The target is the cyclic-phosphate processing Receiver domain-containing protein from Pseudomonadota.

Target sequence: MKVYLDDERLTPAGWTRVYWPEEAIALLEAGGVTHISLDHDLGDDEHGTGYDVVLWIEEAVMTRGFMPPQMSVHSANSSARQKMEHGIQSIWRYLDQRV

Starting binder sequence: VDEQLRSLIRLLRRYAREGNDRLANAVLWALGAAFPDEIDRVSPETMSEVGDALDGYWPRMSPEAQATNRRKRGGAAREQPEKFRKFVEAYEAR

The predicted pose of the binder on its target:
């Protein structure tokens, strides 16, 4: 399953749309997610952003040995994209050090 | 498909038991999103478990959570109307 977290853009062909971080996290926990693409701004920052998903994945990898999907960011907010991409790189560095 | 739906059902039951309506509603949305386009790919046993979980949780949803769920299901109906109809029909028929 390819998961697309976004509140506005059209869902790409072959992707499954979710609207909030909790929904993406539920799919990740259930398994079968091969790819996730994250927007940051979801229309209400107090309800959460795409960065919340990155943080959840980091914790899951580091504490429970969660195997992350391919992770990408499609946010137009360059500052948020850099922050999320740094978090993703940190996850992969952690996994590389364990081998 | 069956294993992913069963995992989501376990999460739904957990969050419902804990009284976490926000996360339970998120799992309901994820369940609908994970549901296959070809409904016959879901075993009768898994479909029965999905139905039982929804029956156990839906009446306990707060009015606010029910309204939020209806808005999200309405959005799914606009984007994938045939999938949404098949999901509702399968749930009602079990």
């Amino acid at each position: 399953m390819k998961v697309y977290l976004d509140d506005e853009r059209l869902t790409p062909a072959g992707w499954t749309r979710v609207y909030w971080p909790e929904e993406a996290i539920a799919l990740l926990e259930a398994g079968g997610v091969t790819h996730i693409s994250l927007d940051h701004d979801l229309g209400d920052d107090e309800h959460g952003t795409g960065y919340d998903v990155v943080l959840w994945i980091e914790e899951a990898v580091m504490t429970r040995g969660f195997m992350p999907p391919q992770m990408s960011v499609h946010s137009a907010n360059s500052s948020a994209r850099q922050k999320m991409e740094h978090g993703i790189q940190s996850i992969w560095r952690y996994l590389d050090q364990r081998v | 498909v069956d294993e992913q739906l069963r995992s989501l059902i376990r999460l739904l039951r957990r969050y419902a038991r804990e009284g976490n309506d926000r996360l339970a509603n998120a799992v309901l949305w994820a369940l609908g999103a994970a549901f296959p386009d070809e409904i016959d790919r879901v075993s009768p046993e898994t479909m029965s478990e999905v139905g039982d979980a929804l029956d156990g949780y839906w009446p306990r949803m707060s009015p606010e959570a029910q309204a939020t769920n209806r808005r999200k299901r309405g959005g799914a109906a606009r984007e994938q109307p045939e999938k949404f109809r098949k999901f509702v029909e399968a749930y009602e028929a079990r």

All structures and binding effects described here are computational predictions, not experimental measurements.

## Variant 1: A30->Y

Q: The starting binder is the first reference for comparison. What does A30->Y do in its second helix?

A: The modelled interaction gets weaker. Binder A30 rests against target L27, and the tyrosine variant cannot be placed reliably on the target. An aromatic ring probably overfills a space suited to a methyl group.

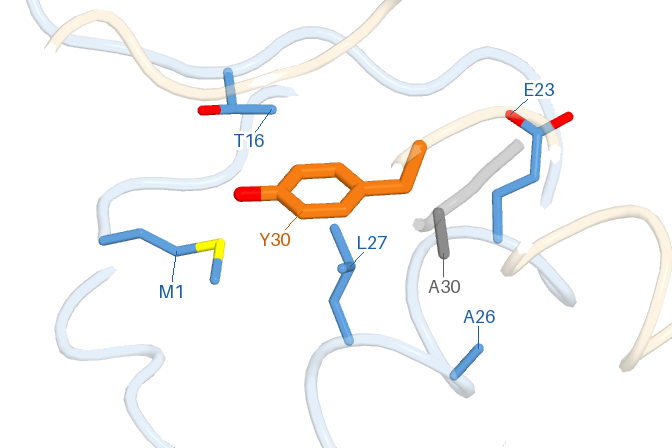
Binder A30->Y near target E23, A26 and L27, with the old side chain gray, the new one orange and target residues blue. Dashes in these pictures mark polar contacts in a single prediction; the text follows the consensus of the predictions, so the two can differ.

## Variant 2: V27->I and W29->K

Q: How does the binder fare with V27->I and W29->K, both in helix 2?

A: Its modelled interaction is much weaker. Binder W29 lies against target V18 and E23, while binder V27 only grazes target A26. The variant has no dependable bound arrangement. Losing the broad tryptophan surface is a plausible cause, though neither substitution is tested alone.

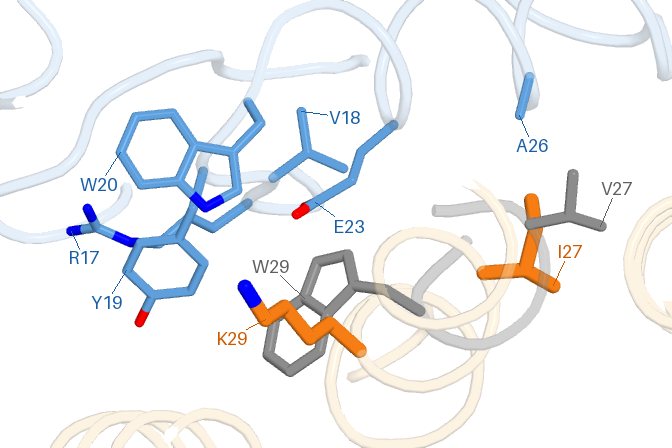
Binder W29->K and V27->I with target V18, Y19, E23 and A26.

## Variant 3: L11->I and R22->T

Q: What follows from L11->I in binder helix 1 and R22->T in helix 2?

A: The pair weakens the modelled interaction. Binder L11 skims target A26 and E29, and binder R22 forms a salt bridge with target E22 and a hydrogen bond to the target H47 backbone. Short, neutral threonine cannot supply that salt bridge, but the variant's placement is uncertain and isoleucine may also contribute.

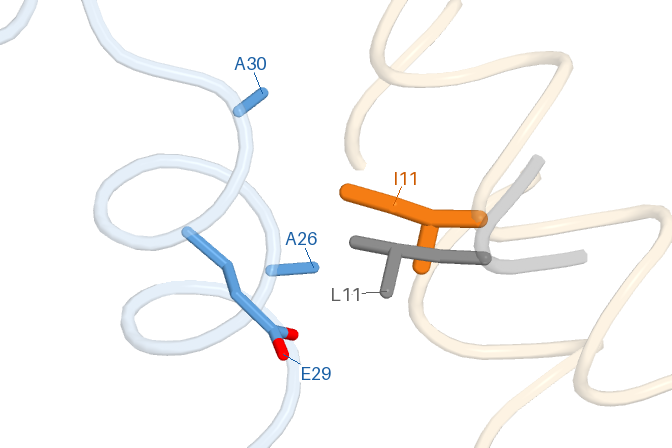
Binder L11->I beside target A26, E29 and A30.

## Variant 4: L8->W

Q: What is the effect of L8->W in binder helix 1?

A: The modelled interaction weakens. Binder L8 fits against target A26 and A30, neighbours on one face of a helix. With tryptophan, no convincing complex emerges, perhaps because its rigid rings fit poorly between the two helices.

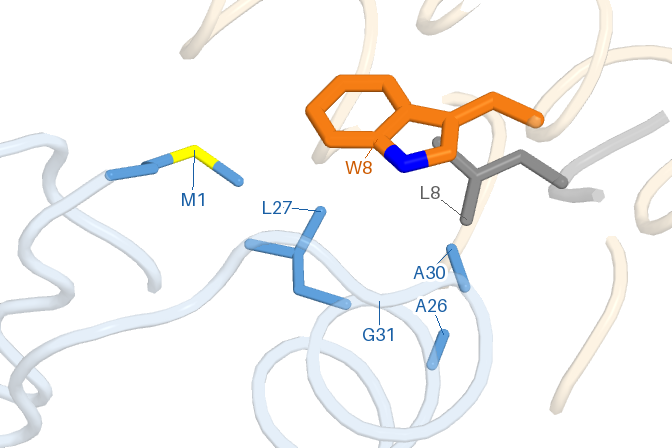
Binder L8->W near target A26, L27 and A30.

## Variant 5: A26->N and A33->L

Q: What happens when binder helix 2 takes A26->N and A33->L?

A: The modelled interaction becomes far weaker. Binder A26 sits against target E22 and E23, and binder A33 lightly brushes the target strand from T16 to V18. Either larger side chain could hold the helix away, but the new contacts cannot be assigned with confidence.

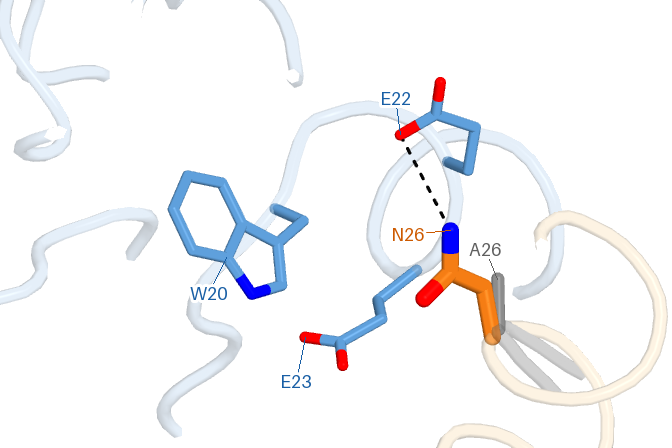
Binder A26->N with target W20, E22 and E23.

## Variant 6: L11->M

Q: How does L11->M in binder helix 1 compare with the reference?

A: The modelled interaction gets stronger. Where leucine hardly reaches target A26 and E29, methionine settles against both and against target A30. Its longer, flexible chain probably closes a small gap. This variant becomes the reference.

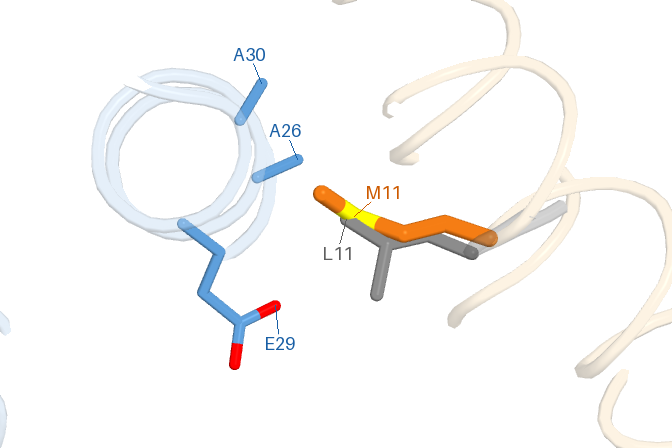
Binder L11->M beside target A26, E29 and A30.

## Variant 7: P36->V and G75->N

Q: With binder M11 in place, what do P36->V in helix 2 and G75->N in helix 4 do?

A: Together they strengthen the modelled interaction. Binder N75 hydrogen-bonds to target Y19, where glycine has no lasting contact. Position 36 has none before or after, though removing proline may regularize the helix. Binder Q4 and D37 also gain contact with target G31 and M1, respectively, and binder W29 hydrogen-bonds to the target R17 backbone. The credit cannot be divided, and both substitutions enter the reference.

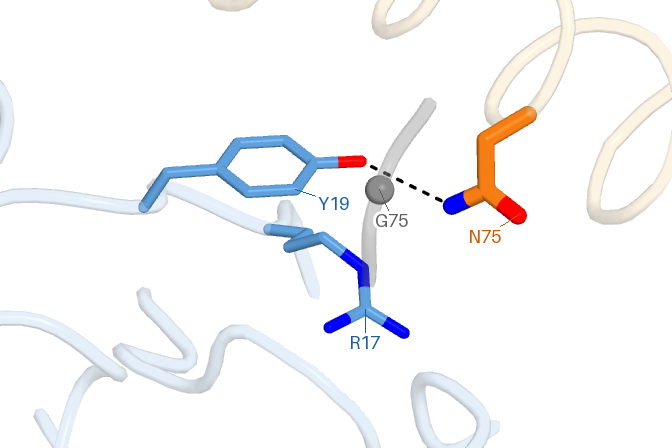
Binder G75->N near target R17 and Y19, with the old binder laid onto the new pose.

## Variant 8: L23->H and N75->M

Q: What comes of L23->H in binder helix 2 with N75->M in helix 4?

A: The result is a weaker modelled interaction. Binder L23 leans on target E22, which histidine scarcely reaches. Binder M75 still touches target Y19 but lacks asparagine's hydrogen bond, and binder M11 loses contact with target A30. Either substitution could be responsible.

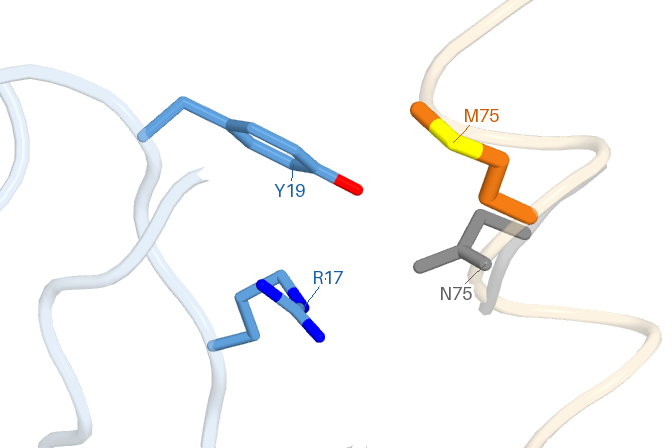
Binder N75->M with target R17 and Y19.

## Variant 9: S7->A and L8->Y

Q: How do S7->A and L8->Y, adjacent in binder helix 1, fare?

A: They make the modelled interaction much weaker. Both original residues touch target A30, and binder L8 also meets target A26. The variant finds no reliable placement. A poorly fitting ring would agree with the L8->W result, although the loss of serine may matter too.

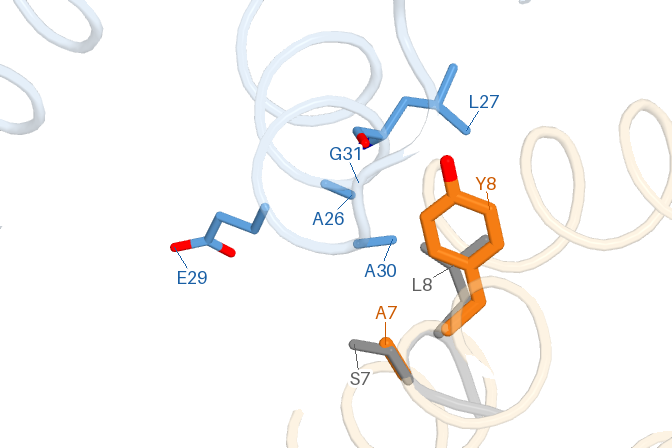
Binder L8->Y and S7->A near target A26 and A30, with the variant laid onto the earlier design's pose.

## Variant 10: Y15->R

Q: What does Y15->R do in binder helix 1?

A: The modelled interaction stays about the same. Binder Y15 only grazes target E29, and arginine makes no persistent contact. Placing an opposite charge nearby does not guarantee a salt bridge. The reference keeps tyrosine.

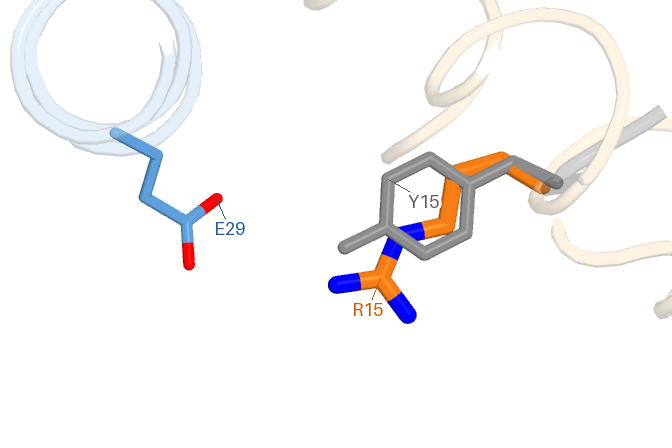
Binder Y15->R near target E29.

## Variant 11: A26->R

Q: What happens with A26->R in binder helix 2?

A: The modelled interaction weakens sharply. Binder A26 is tucked against target E22 and E23, and with arginine the bound arrangement is uncertain. Although those glutamates offer complementary charge, the space seems to require a small residue, which also fits the variant containing A26->N.

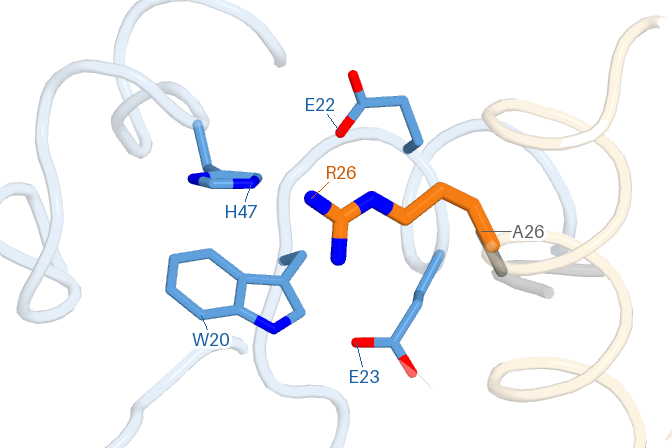
Binder A26->R with target W20, E22, E23 and H47.

## Variant 12: D37->E and K72->R

Q: What is the effect of D37->E in binder helix 2 and K72->R in helix 4?

A: There is little change in the modelled interaction. Binder R72 preserves lysine's contact with target Y19 and salt bridge with target E23. Binder D37 touches target M1 and hydrogen-bonds to target T16, whereas glutamate merely skims target G14, W15 and T16. Binder W29 gains contact with target V18, and binder N75 loses its bond to target Y19. Neither substitution is kept.

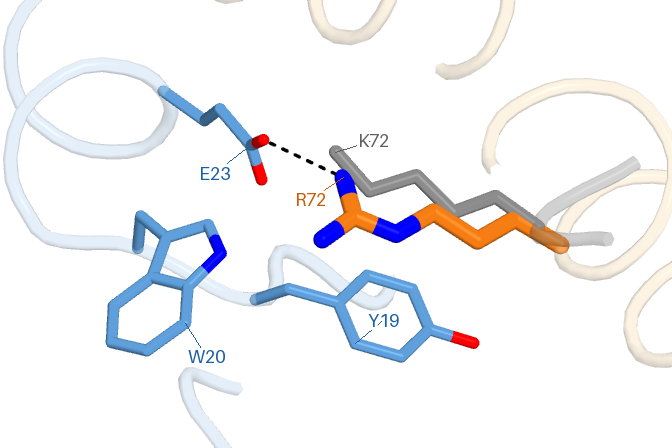
Binder K72->R beside target Y19, W20 and E23.

## Variant 13: A30->W and K72->I

Q: How does the binder respond to A30->W in helix 2 and K72->I in helix 4?

A: Its modelled interaction gets far weaker. The variant's contacts are unresolved, but two explanations are plausible. Tryptophan may crowd target L27 where alanine fits, and isoleucine cannot form lysine's salt bridge with target E23.

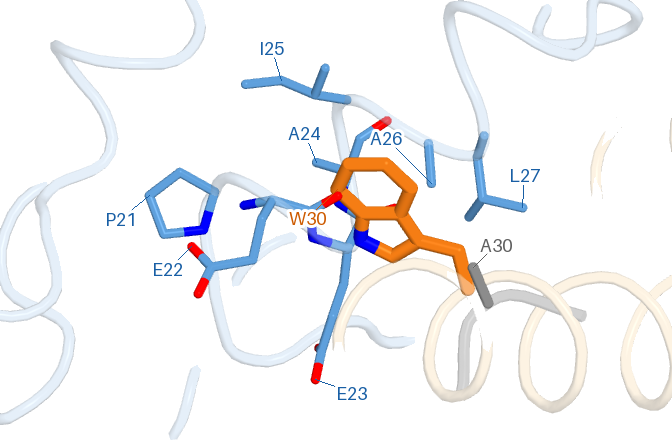
Binder A30->W near target E23, A26 and L27, with the variant laid onto the earlier design's pose.

## Variant 14: K72->R

Q: What does binder K72->R do by itself?

A: It leaves the modelled interaction essentially unchanged. Arginine, like lysine, lies against target Y19 and pairs with target E23, so either positive residue appears to serve. Binder W29 gains contact with target V18, while binder D37 loses target M1 and binder N75 loses its bond to target Y19. The reference retains lysine.

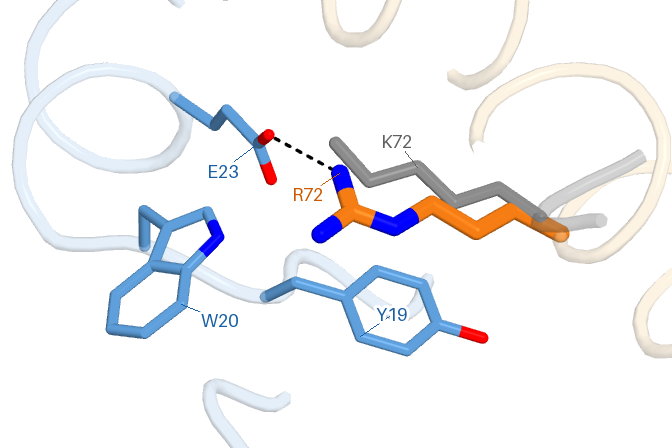
Binder K72->R with target Y19, W20 and E23.

## Variant 15: Y15->R and K72->F

Q: What follows when Y15->R in binder helix 1 accompanies K72->F in helix 4?

A: A much weaker modelled interaction results. Binder R15 again has no lasting contact. Binder F72 still meets target Y19, but the salt bridge with target E23 disappears. Binder E79 and Q80 also lose hydrogen bonds to the backbones of target T11 and W15, respectively. Since Y15->R alone changes little, losing the charge at position 72 is the likely cause.

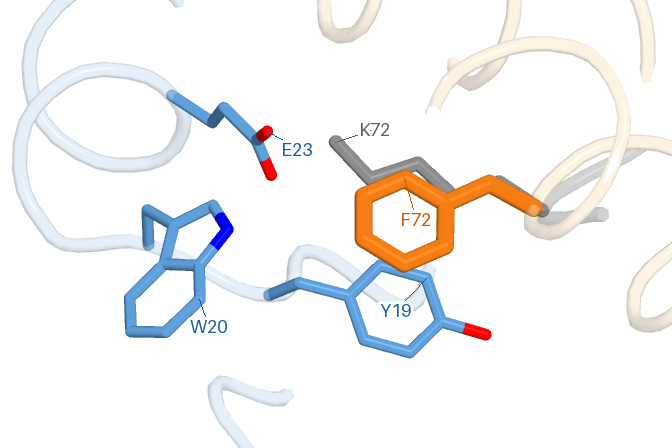
Binder K72->F beside target Y19, W20 and E23.

## Variant 16: L28->Y and D37->M

Q: How do L28->Y and D37->M in binder helix 2 fare?

A: The modelled interaction grows stronger. Binder M37 lies against target G14 and T16, replacing aspartate's contact with target M1 and hydrogen bond to target T16. Binder E38 now meets target M1, while binder Q80 loses its bond to the target W15 backbone. Position 28 has no persistent contact either way, so methionine is the easier explanation, though tyrosine could act indirectly. Both join the reference.

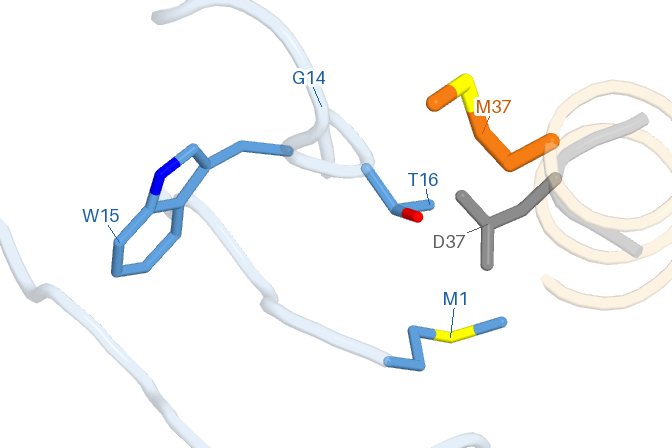
Binder D37->M near target M1, G14, W15 and T16.

## Variant 17: M37->E

Q: With binder Y28 retained, what does M37->E do?

A: It weakens the modelled interaction. Glutamate hydrogen-bonds to target T16 but gives up methionine's close fit against target G14 and T16. Binder E38 loses target M1, and binder Q80 regains its bond to target W15. Nonpolar contact seems to be worth more here than the added hydrogen bonds, and methionine stays.

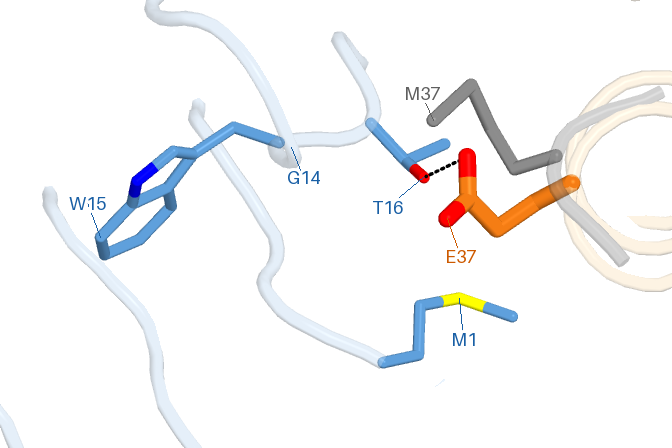
Binder M37->E near target M1, G14, W15 and T16.

## Variant 18: Q4->M and Q80->E

Q: What comes of Q4->M in binder helix 1 and Q80->E in a binder loop?

A: The modelled interaction holds roughly steady. Binder M4 keeps glutamine's contacts with target A30 and G31 and adds target M1. Binder E80 hydrogen-bonds to the target G14 backbone, where glutamine only brushes target G14 and W15. The contacts do not explain the lack of gain, and neither substitution is carried forward.

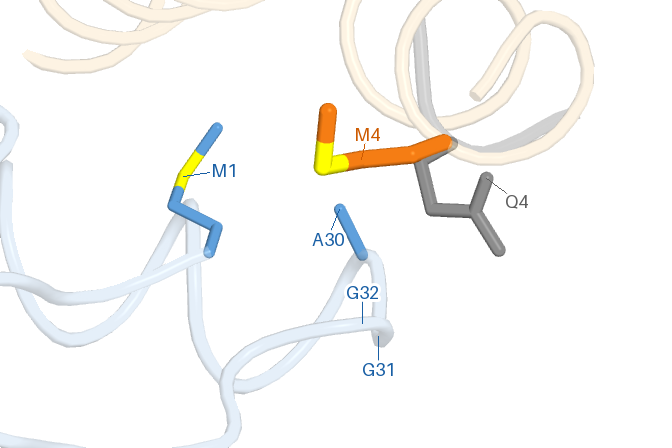
Binder Q4->M with target M1, A30, G31 and G32.

## Variant 19: L8->F

Q: How does L8->F in binder helix 1 compare with the reference?

A: The modelled interaction is far weaker. Phenylalanine keeps leucine's contacts with target A26 and A30 and adds target L27. However, binder S7 loses target A30, and binder Q4 exchanges its fit against target A30 and G31 for a hydrogen bond to the G31 backbone. The ring probably unseats its neighbours along the helix.

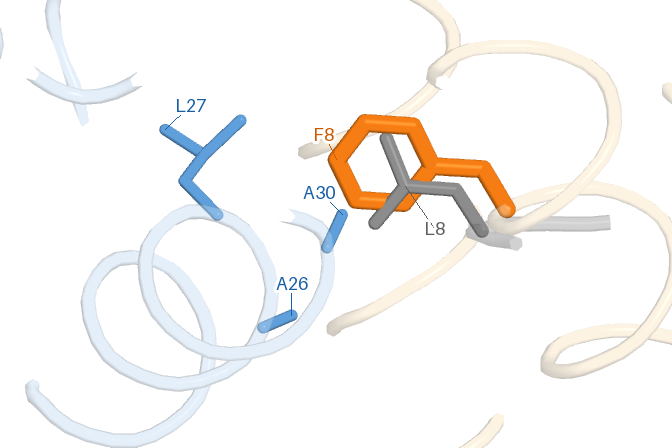
Binder L8->F beside target A26, L27 and A30.

## The final design

Variant 16 is the best overall, with a modelled interaction far stronger than the starting binder's and a confidently predicted interface. It carries L11->M, L28->Y, P36->V, D37->M and G75->N.

Final binder sequence: VDEQLRSLIRMLRRYAREGNDRLANAVYWALGAAFVMEIDRVSPETMSEVGDALDGYWPRMSPEAQATNRRKRGNAAREQPEKFRKFVEAYEAR

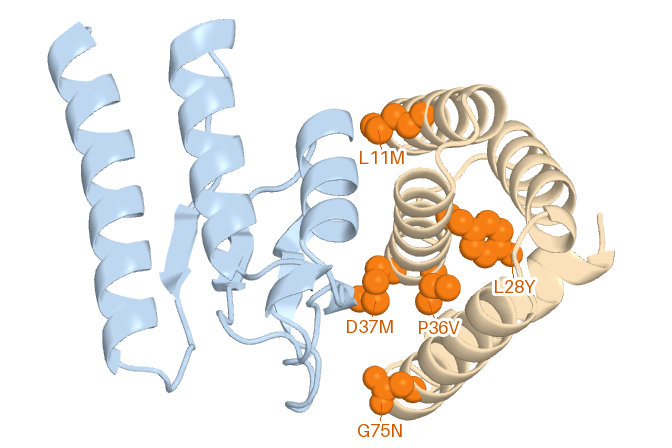
The whole final complex, with the target pale blue, the binder pale orange and side chains that differ from the start as orange spheres.

## What this target wants from a binder

Against the target helix bearing A26, E29 and A30, the predictions favor aliphatic side chains from binder helix 1: leucine at 8 and methionine at 11, with Q4 and S7 seated alongside. In binder helix 2, they favor alanine at 26 and 30, close to target E22, E23 and L27, and methionine over an acidic residue at 37, against target G14 and T16.

The predictions also favor lysine or arginine at binder position 72, paired with target E23. Binder R22 and L23 meet target E22, binder W29 covers target V18, Y19 and E23, and binder N75 hydrogen-bonds to target Y19. These appear worth keeping, although the evidence comes from paired substitutions. Binder E79 links to target T11 and R17 but is never varied.

The changes to avoid, by these predictions, are aromatic rings at binder position 8, larger residues at 26 or 30, and loss of the positive charge at 72.